# A minibinder against a pyridoxamine 5'-phosphate oxidase domain protein

The target is a pyridoxamine 5'-phosphate oxidase N-terminal domain-containing protein from Candidatus Tectomicrobia.

Target sequence: MIAAYMIGAYMIGERTSAMASDDEIAAMLQSYRVGHLATADANAAPHLVPICFVYDGHAVYTAIDHKPKRAAGYRMKRIRNMLENPQVTFLIDYYEEDWLQLAYVMIQGRAQILESGPERQRALVLLEDKYPQYRERQLAQDSGLVIKIVPDSIRHWAWTGS

The starting minibinder, 91 residues long: MSDAEARAESARQIEVIEAAIELLEENGLASTQPGLELKDLLPVVQRAAAAAASGSSSPEQNRRRVAANRRVLRRQLRQALRELRRHRRRQ

The site includes a target helix carrying acidic D23 and E24, then A27, M28, Q30 and S31, and the following loop of Y32, R33 and V34. It also takes in Y94, Y95, E96, Q101, A103, K130 and P132. All structures and outcomes here are computed predictions, not measurements.

Mutations always refer to the binder, and each design is built on the running best. At first that is the starting binder, which the model cannot place reliably on the target.

## Helix 3 and neighbouring positions

If we introduce R78N, what we see is tighter predicted binding. The binder now takes a defined position, with N78 on helix 3 hydrogen bonding to target Y94. A short, neutral amide may suit this tyrosine better than a long arginine, though there are no trustworthy starting contacts to compare. R78N is carried forward.

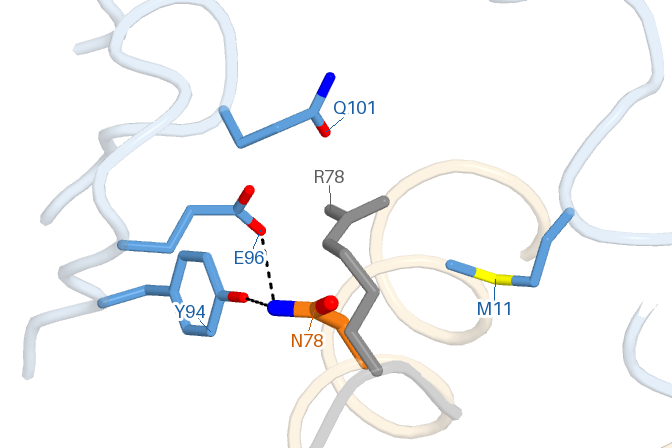
R78N, with the old side chain in gray, the new one in orange, and target M11, Y94, E96 and Q101 in blue. The close-ups each come from a single predicted structure, whose polar contacts are dashed; the description keeps to bonds found in a majority of the models.

Modelling A20F + R65M + R71Y + R74K against the target places it far below the running best. Binder R65 and R71 had formed salt bridges with target D23 and E24 respectively, while binder A20 lay against target I7 and binder R74 against target M11. The mutant has no dependable placement. Removing both cations from an acidic patch is a likely cause, although the four mutations cannot be separated.

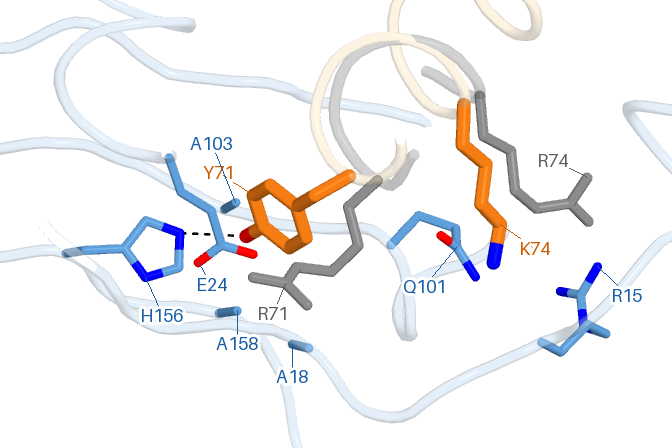
R71Y and R74K among target residues including R15, A18, E24 and Q101.

With A19P + L41A + R64N + L77F in place, the binder is predicted to underperform the running best. Binder A19 had rested on target A3 and M6, and binder L77 on target I7, Y10 and M11. Neither replacement keeps those contacts, and proline may also distort helix 1. Binder A41 only grazes target S31, where leucine had packed, and position 64 stays marginal. Lost packing plausibly accounts for the decline.

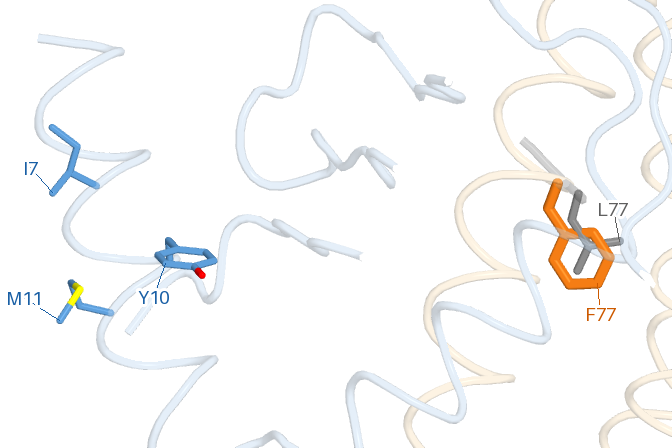
L77F beside target I7, Y10 and M11.

The predicted consequence of E9D + Q76R is greatly weakened binding. Binder E9 had hydrogen bonded to target Y10, and binder Q76 to target S31; now the model cannot settle on a complex. Aspartate may be too short to reach the tyrosine, or arginine too bulky beside the serine.

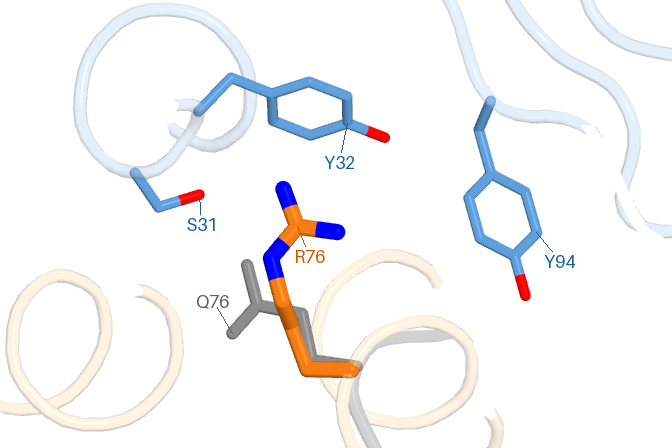
Q76R with target S31, Y32 and Y94.

## Along helices 1 and 2

In this model, R47K appears to leave the binder no better or worse at binding the target. The arginine on helix 2 had hydrogen bonded to target Q30, while lysine finds no lasting partner. That bond therefore seems dispensable. The running best keeps R47.

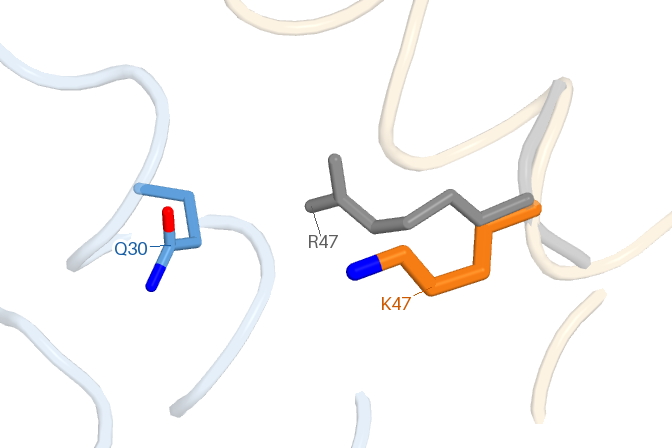
R47K and target Q30.

If we introduce E9L + E26Y, we see much looser predicted binding. Leucine cannot make the hydrogen bond from binder E9 to target Y10, and the binder's placement becomes uncertain. Binder E26 had no persistent contact, so suspicion falls on position 9, though it has not been changed alone.

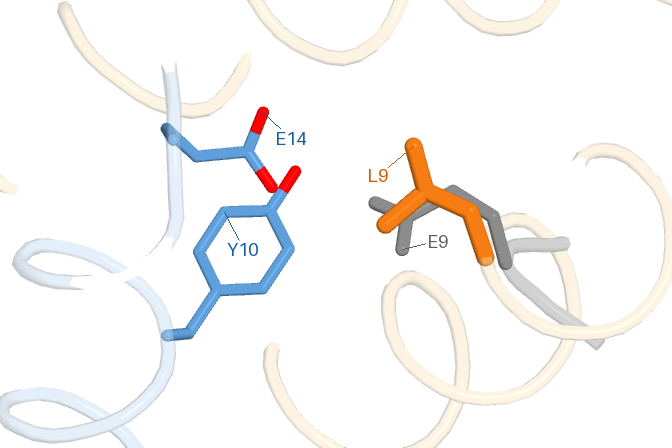
E9L near target Y10 and E14.

Modelling D40N + N69L places the design far above the running best. Binder D40 had formed a salt bridge with target R33. Asparagine gives that up, stays against target S31 and adds a hydrogen bond to its backbone. Binder position 69 only brushes target A27 before and after. Elsewhere, binder V72 gains packing on target E24, and binder R71 loses its bond to the target S17 backbone.

An amide can donate a hydrogen bond and costs less to bury than a carboxylate, which makes N40 an attractive explanation. Leucine's preference for helices could contribute too. Both mutations are carried forward.

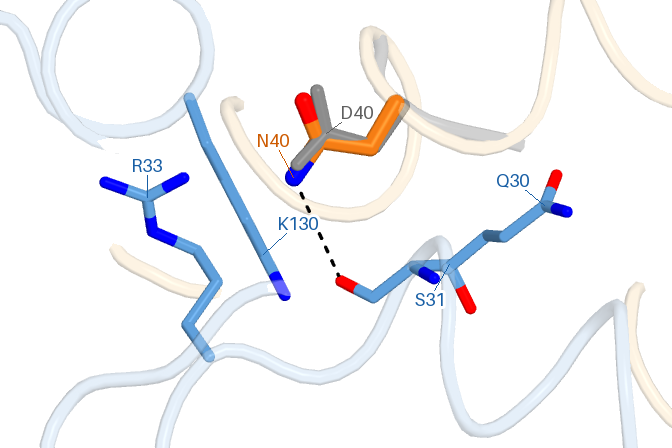
D40N with target Q30, S31, R33 and K130.

With N27E in place, the binder is predicted to match the running best. Neither side chain at this helix 1 position holds a contact with the target, which probably explains the indifference to added charge. The mutation is not kept.

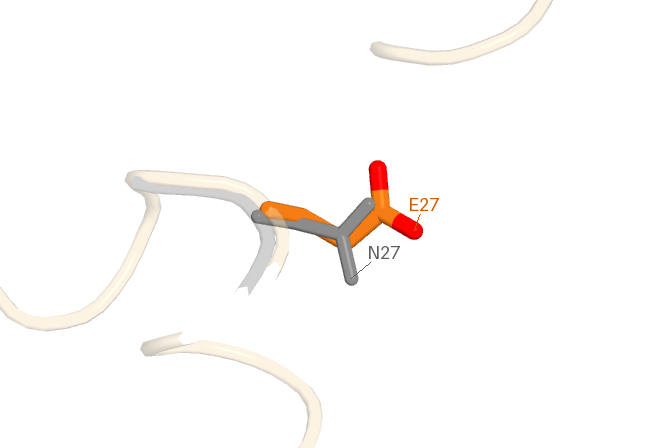
N27E, with no target residue near enough to draw.

## The arginines facing target D23 and E24

The computed consequence of E9V + L41Y + R47Y + R75Q is much weaker binding. Binder R75 had paired with target E24, lain against target Y94 and bonded to the target Q101 backbone. Of these, glutamine keeps only the packing, though it adds a hydrogen bond to target Y32. Binder V9 and Y47 lose the bonds to target Y10 and Q30, while binder Y41 still sits on target S31. The salt bridge from binder R65 to target D23 also goes. Poorer pairing with the acidic patch is one reasonable reading.

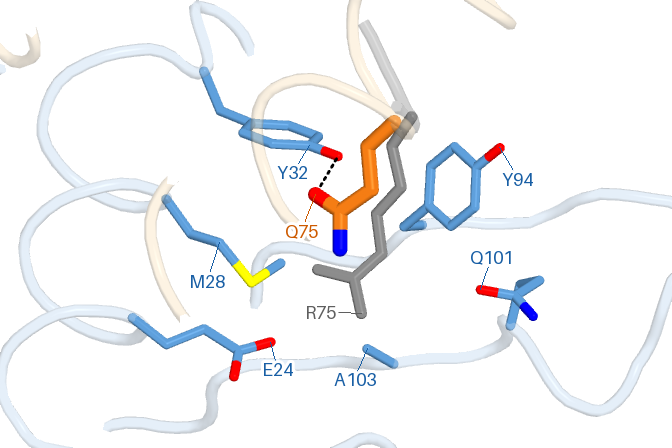
R75Q surrounded by target E24, M28, Y32, Y94, Q101 and A103.

In this model, Q13R + R71Q appears to leave the binder far worse at binding the target. Binder Q13 had both packed against and hydrogen bonded to target Y10, which arginine hardly reaches. Binder Q71 loses the salt bridge to target E24 and a bond to the target M19 backbone, and binder R65 comes away from target D23. Again the acidic patch loses partners, but the change at the tyrosine may matter as well.

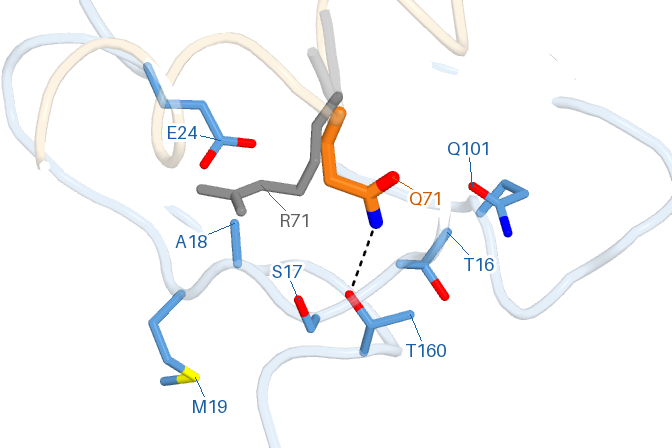
R71Q with target residues including M19, E24, Q101 and T160.

If we introduce L36Q + L73I + R74M + R75L, predicted binding becomes far looser. Binder R74 and R75 had formed salt bridges with target E96 and E24, and binder L36 and L73 had leaned on target R33 and Y10. No reliable complex remains to inspect. Methionine and leucine can mimic arginine's aliphatic stem but not its charge, which is probably part of the problem.

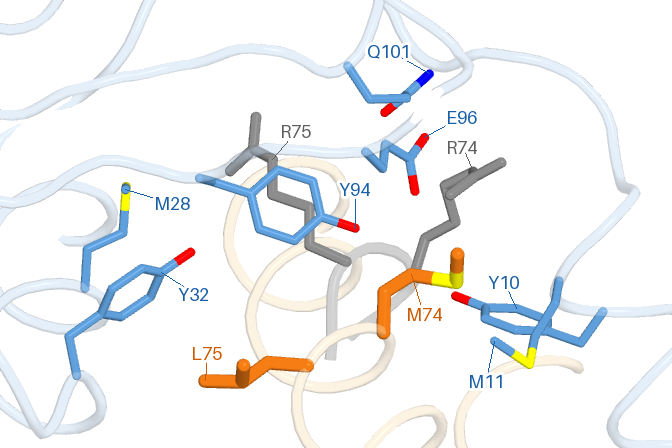
R74M and R75L with target residues including M11, Y94, E96 and Q101.

## Helix 2 and the target loop around R33

Modelling P43K places it level with the running best. The proline had no regular target contact, and lysine only skims target D129. Binder R47 loses its bond to target Q30, once more without evident cost. P43 stays.

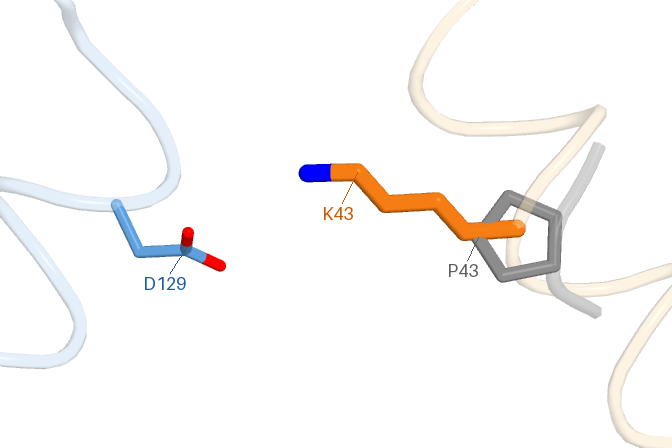
P43K and target D129.

With E37R in place, the binder is predicted to underperform the running best by a wide margin. Both side chains lie against target Y32 and R33, but only glutamate hydrogen bonds to the R33 backbone. The mutation also sets a positive charge beside that target arginine. Elsewhere, binder Q76 gains a bond to target S31, and binder R75 loses its bond to target Q101. This single change shows that position 37 matters, probably through both its charge and its backbone bond.

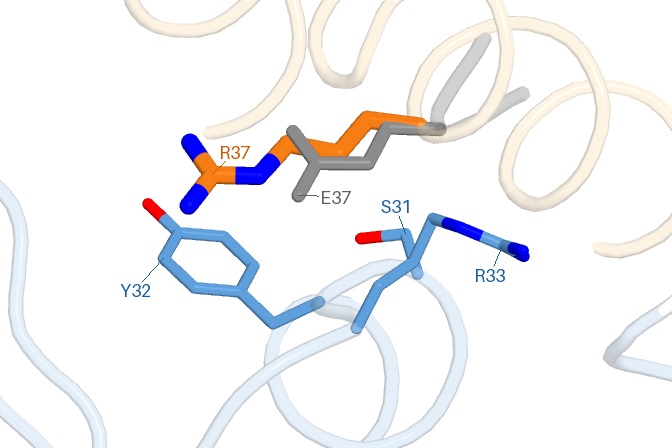
E37R against target S31, Y32 and R33.

The predicted consequence of L41F + N78R is weakened binding. Restoring arginine at binder position 78 trades the hydrogen bond to target Y94 for a salt bridge with target E96 and packing on target Q101. Binder F41 reaches target A27 as well as S31, and binder R74 gains contacts with target Y10. Meanwhile, binder N40 switches its hydrogen bond from the target S31 backbone to target R33. The added contacts apparently do not compensate, and the result agrees with the earlier preference for N78.

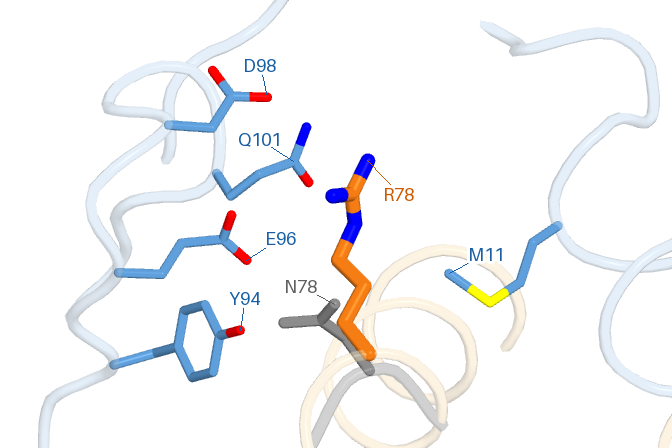
N78R with target M11, Y94, E96, D98 and Q101.

In this model, N40E + R65K appears to leave the binder worse at binding the target. Binder E40 bonds to target Q30 instead of the S31 backbone, and binder R47 loses its own bond to that glutamine. Binder K65 stays against target D23 but makes no salt bridge. Either mutation could be responsible; notably, neither acid tried at position 40 makes asparagine's backbone bond.

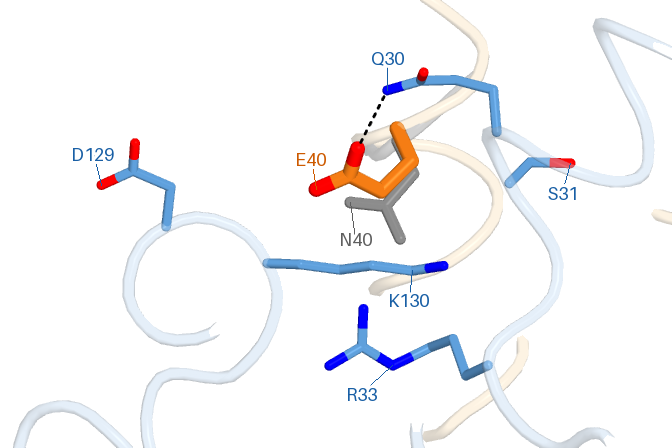
N40E with target Q30, S31, R33, D129 and K130.

## The edges of helices 2 and 3

If we introduce L36E + R63E + A67E + Q76G, we see tighter predicted binding. Binder E36 lies against target R33 as leucine did, with no salt bridge modelled. Binder position 63 stays out of contact, positions 67 and 76 give up glancing contacts with target T16 and Y32, and binder R75 loses its bond to the target Q101 backbone. The contacts do not explain the gain, although an acid near target R33 may help electrostatically. All four mutations are carried forward.

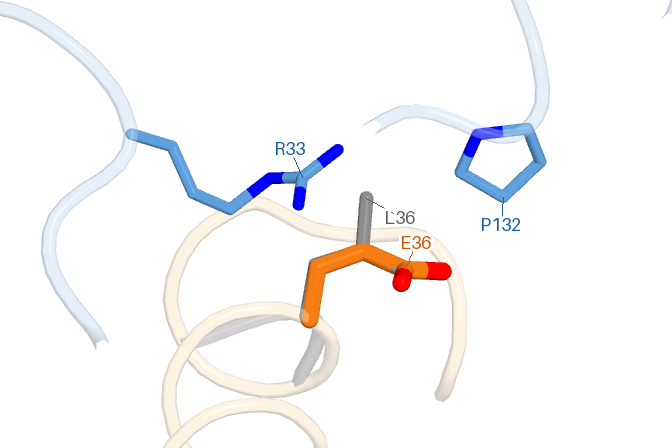
L36E with target R33 and P132, the old binder laid onto the new pose.

Modelling V44N + R47K + R65Q + R82K places it far below the running best. Binder V44 had covered target A27 and Q30, whereas asparagine meets only Q30. Binder Q65 remains on target D23 without a complementary charge, and positions 47 and 82 are peripheral before and after. Binder E37 and N40 both lose their bonds to the target backbone, the latter bonding to target R33 instead. Since R47K alone was neutral earlier, a polar residue at 44 or the lost charge at 65 seems the likelier cause.

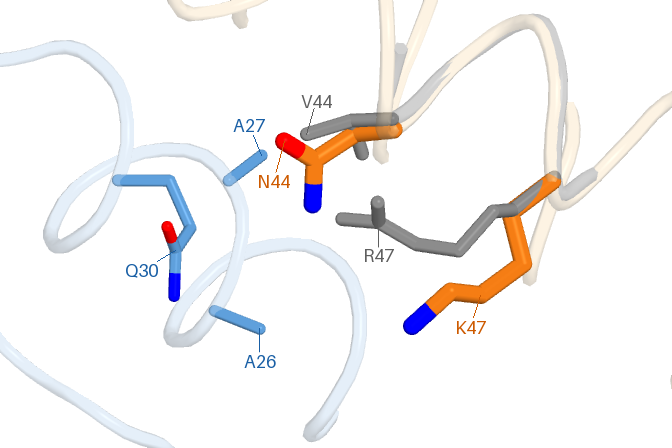
V44N and R47K with target A26, A27 and Q30, the old binder laid onto the new pose.

With Q33L + L41F in place, the binder is predicted to match the running best. Binder L33 settles against target R33 and V34, which glutamine had only grazed, and binder F41 rests on target S31 as leucine did. Neither mutation is kept. Phenylalanine appears tolerable here, which points toward N78R as the cause of the earlier L41F + N78R decline, though the backgrounds differ.

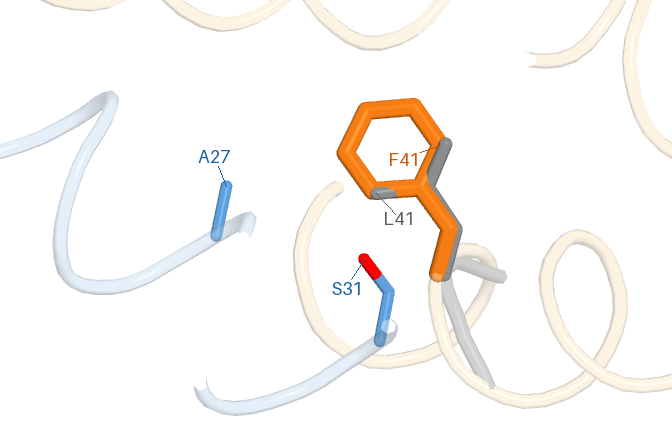
L41F beside target A27 and S31.

## The whole interface

The best design overall carries L36E + D40N + R63E + A67E + N69L + Q76G + R78N. It is predicted to bind far better than the start, and its interface is modelled with confidence.

Its sequence: MSDAEARAESARQIEVIEAAIELLEENGLASTQPGEELKNLLPVVQRAAAAAASGSSSPEQNERRVEALRRVLRRGLNQALRELRRHRRRQ

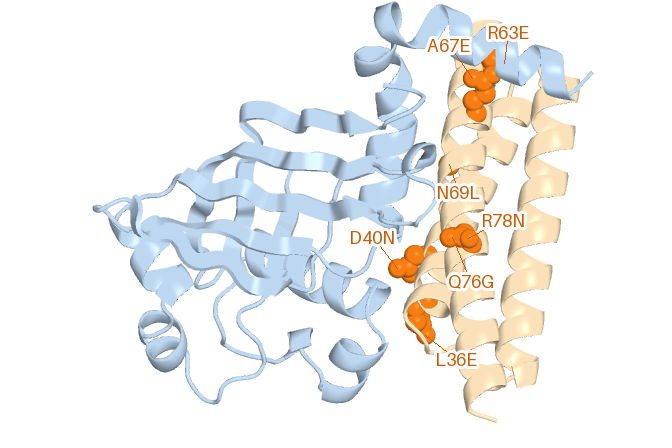
The final complex, with the target in pale blue, the binder in pale orange and the side chains that differ from the start as orange spheres.

On binder helix 2, the predictions favor side chains that hydrogen bond to the target's backbone: glutamate at 37 for target R33, and asparagine at 40 for target S31. Nonpolar packing accompanies them, with leucine or possibly phenylalanine at 41 over target S31, and valine at 44 over target A27 and Q30.

On helix 3, they favor arginines at 65, 71 and 75 facing target D23 and E24, with A68 and V72 packing between them. Position 78 prefers asparagine to arginine, and in the best design it bonds to target Y94 and E96. Single mutations support the choices at 37 and 78; the others are inferred from combined mutations or contacts alone.

The predictions argue against arginine at 37 or 78 and, less directly, against an acid at 40, a polar residue at 44, or neutralizing the arginines over the acidic patch. Binder E9 also deserves caution, since every design that changes it fares much worse, though always with other mutations present. The single substitutions at binder positions 27, 43 and 47 make little difference to predicted binding.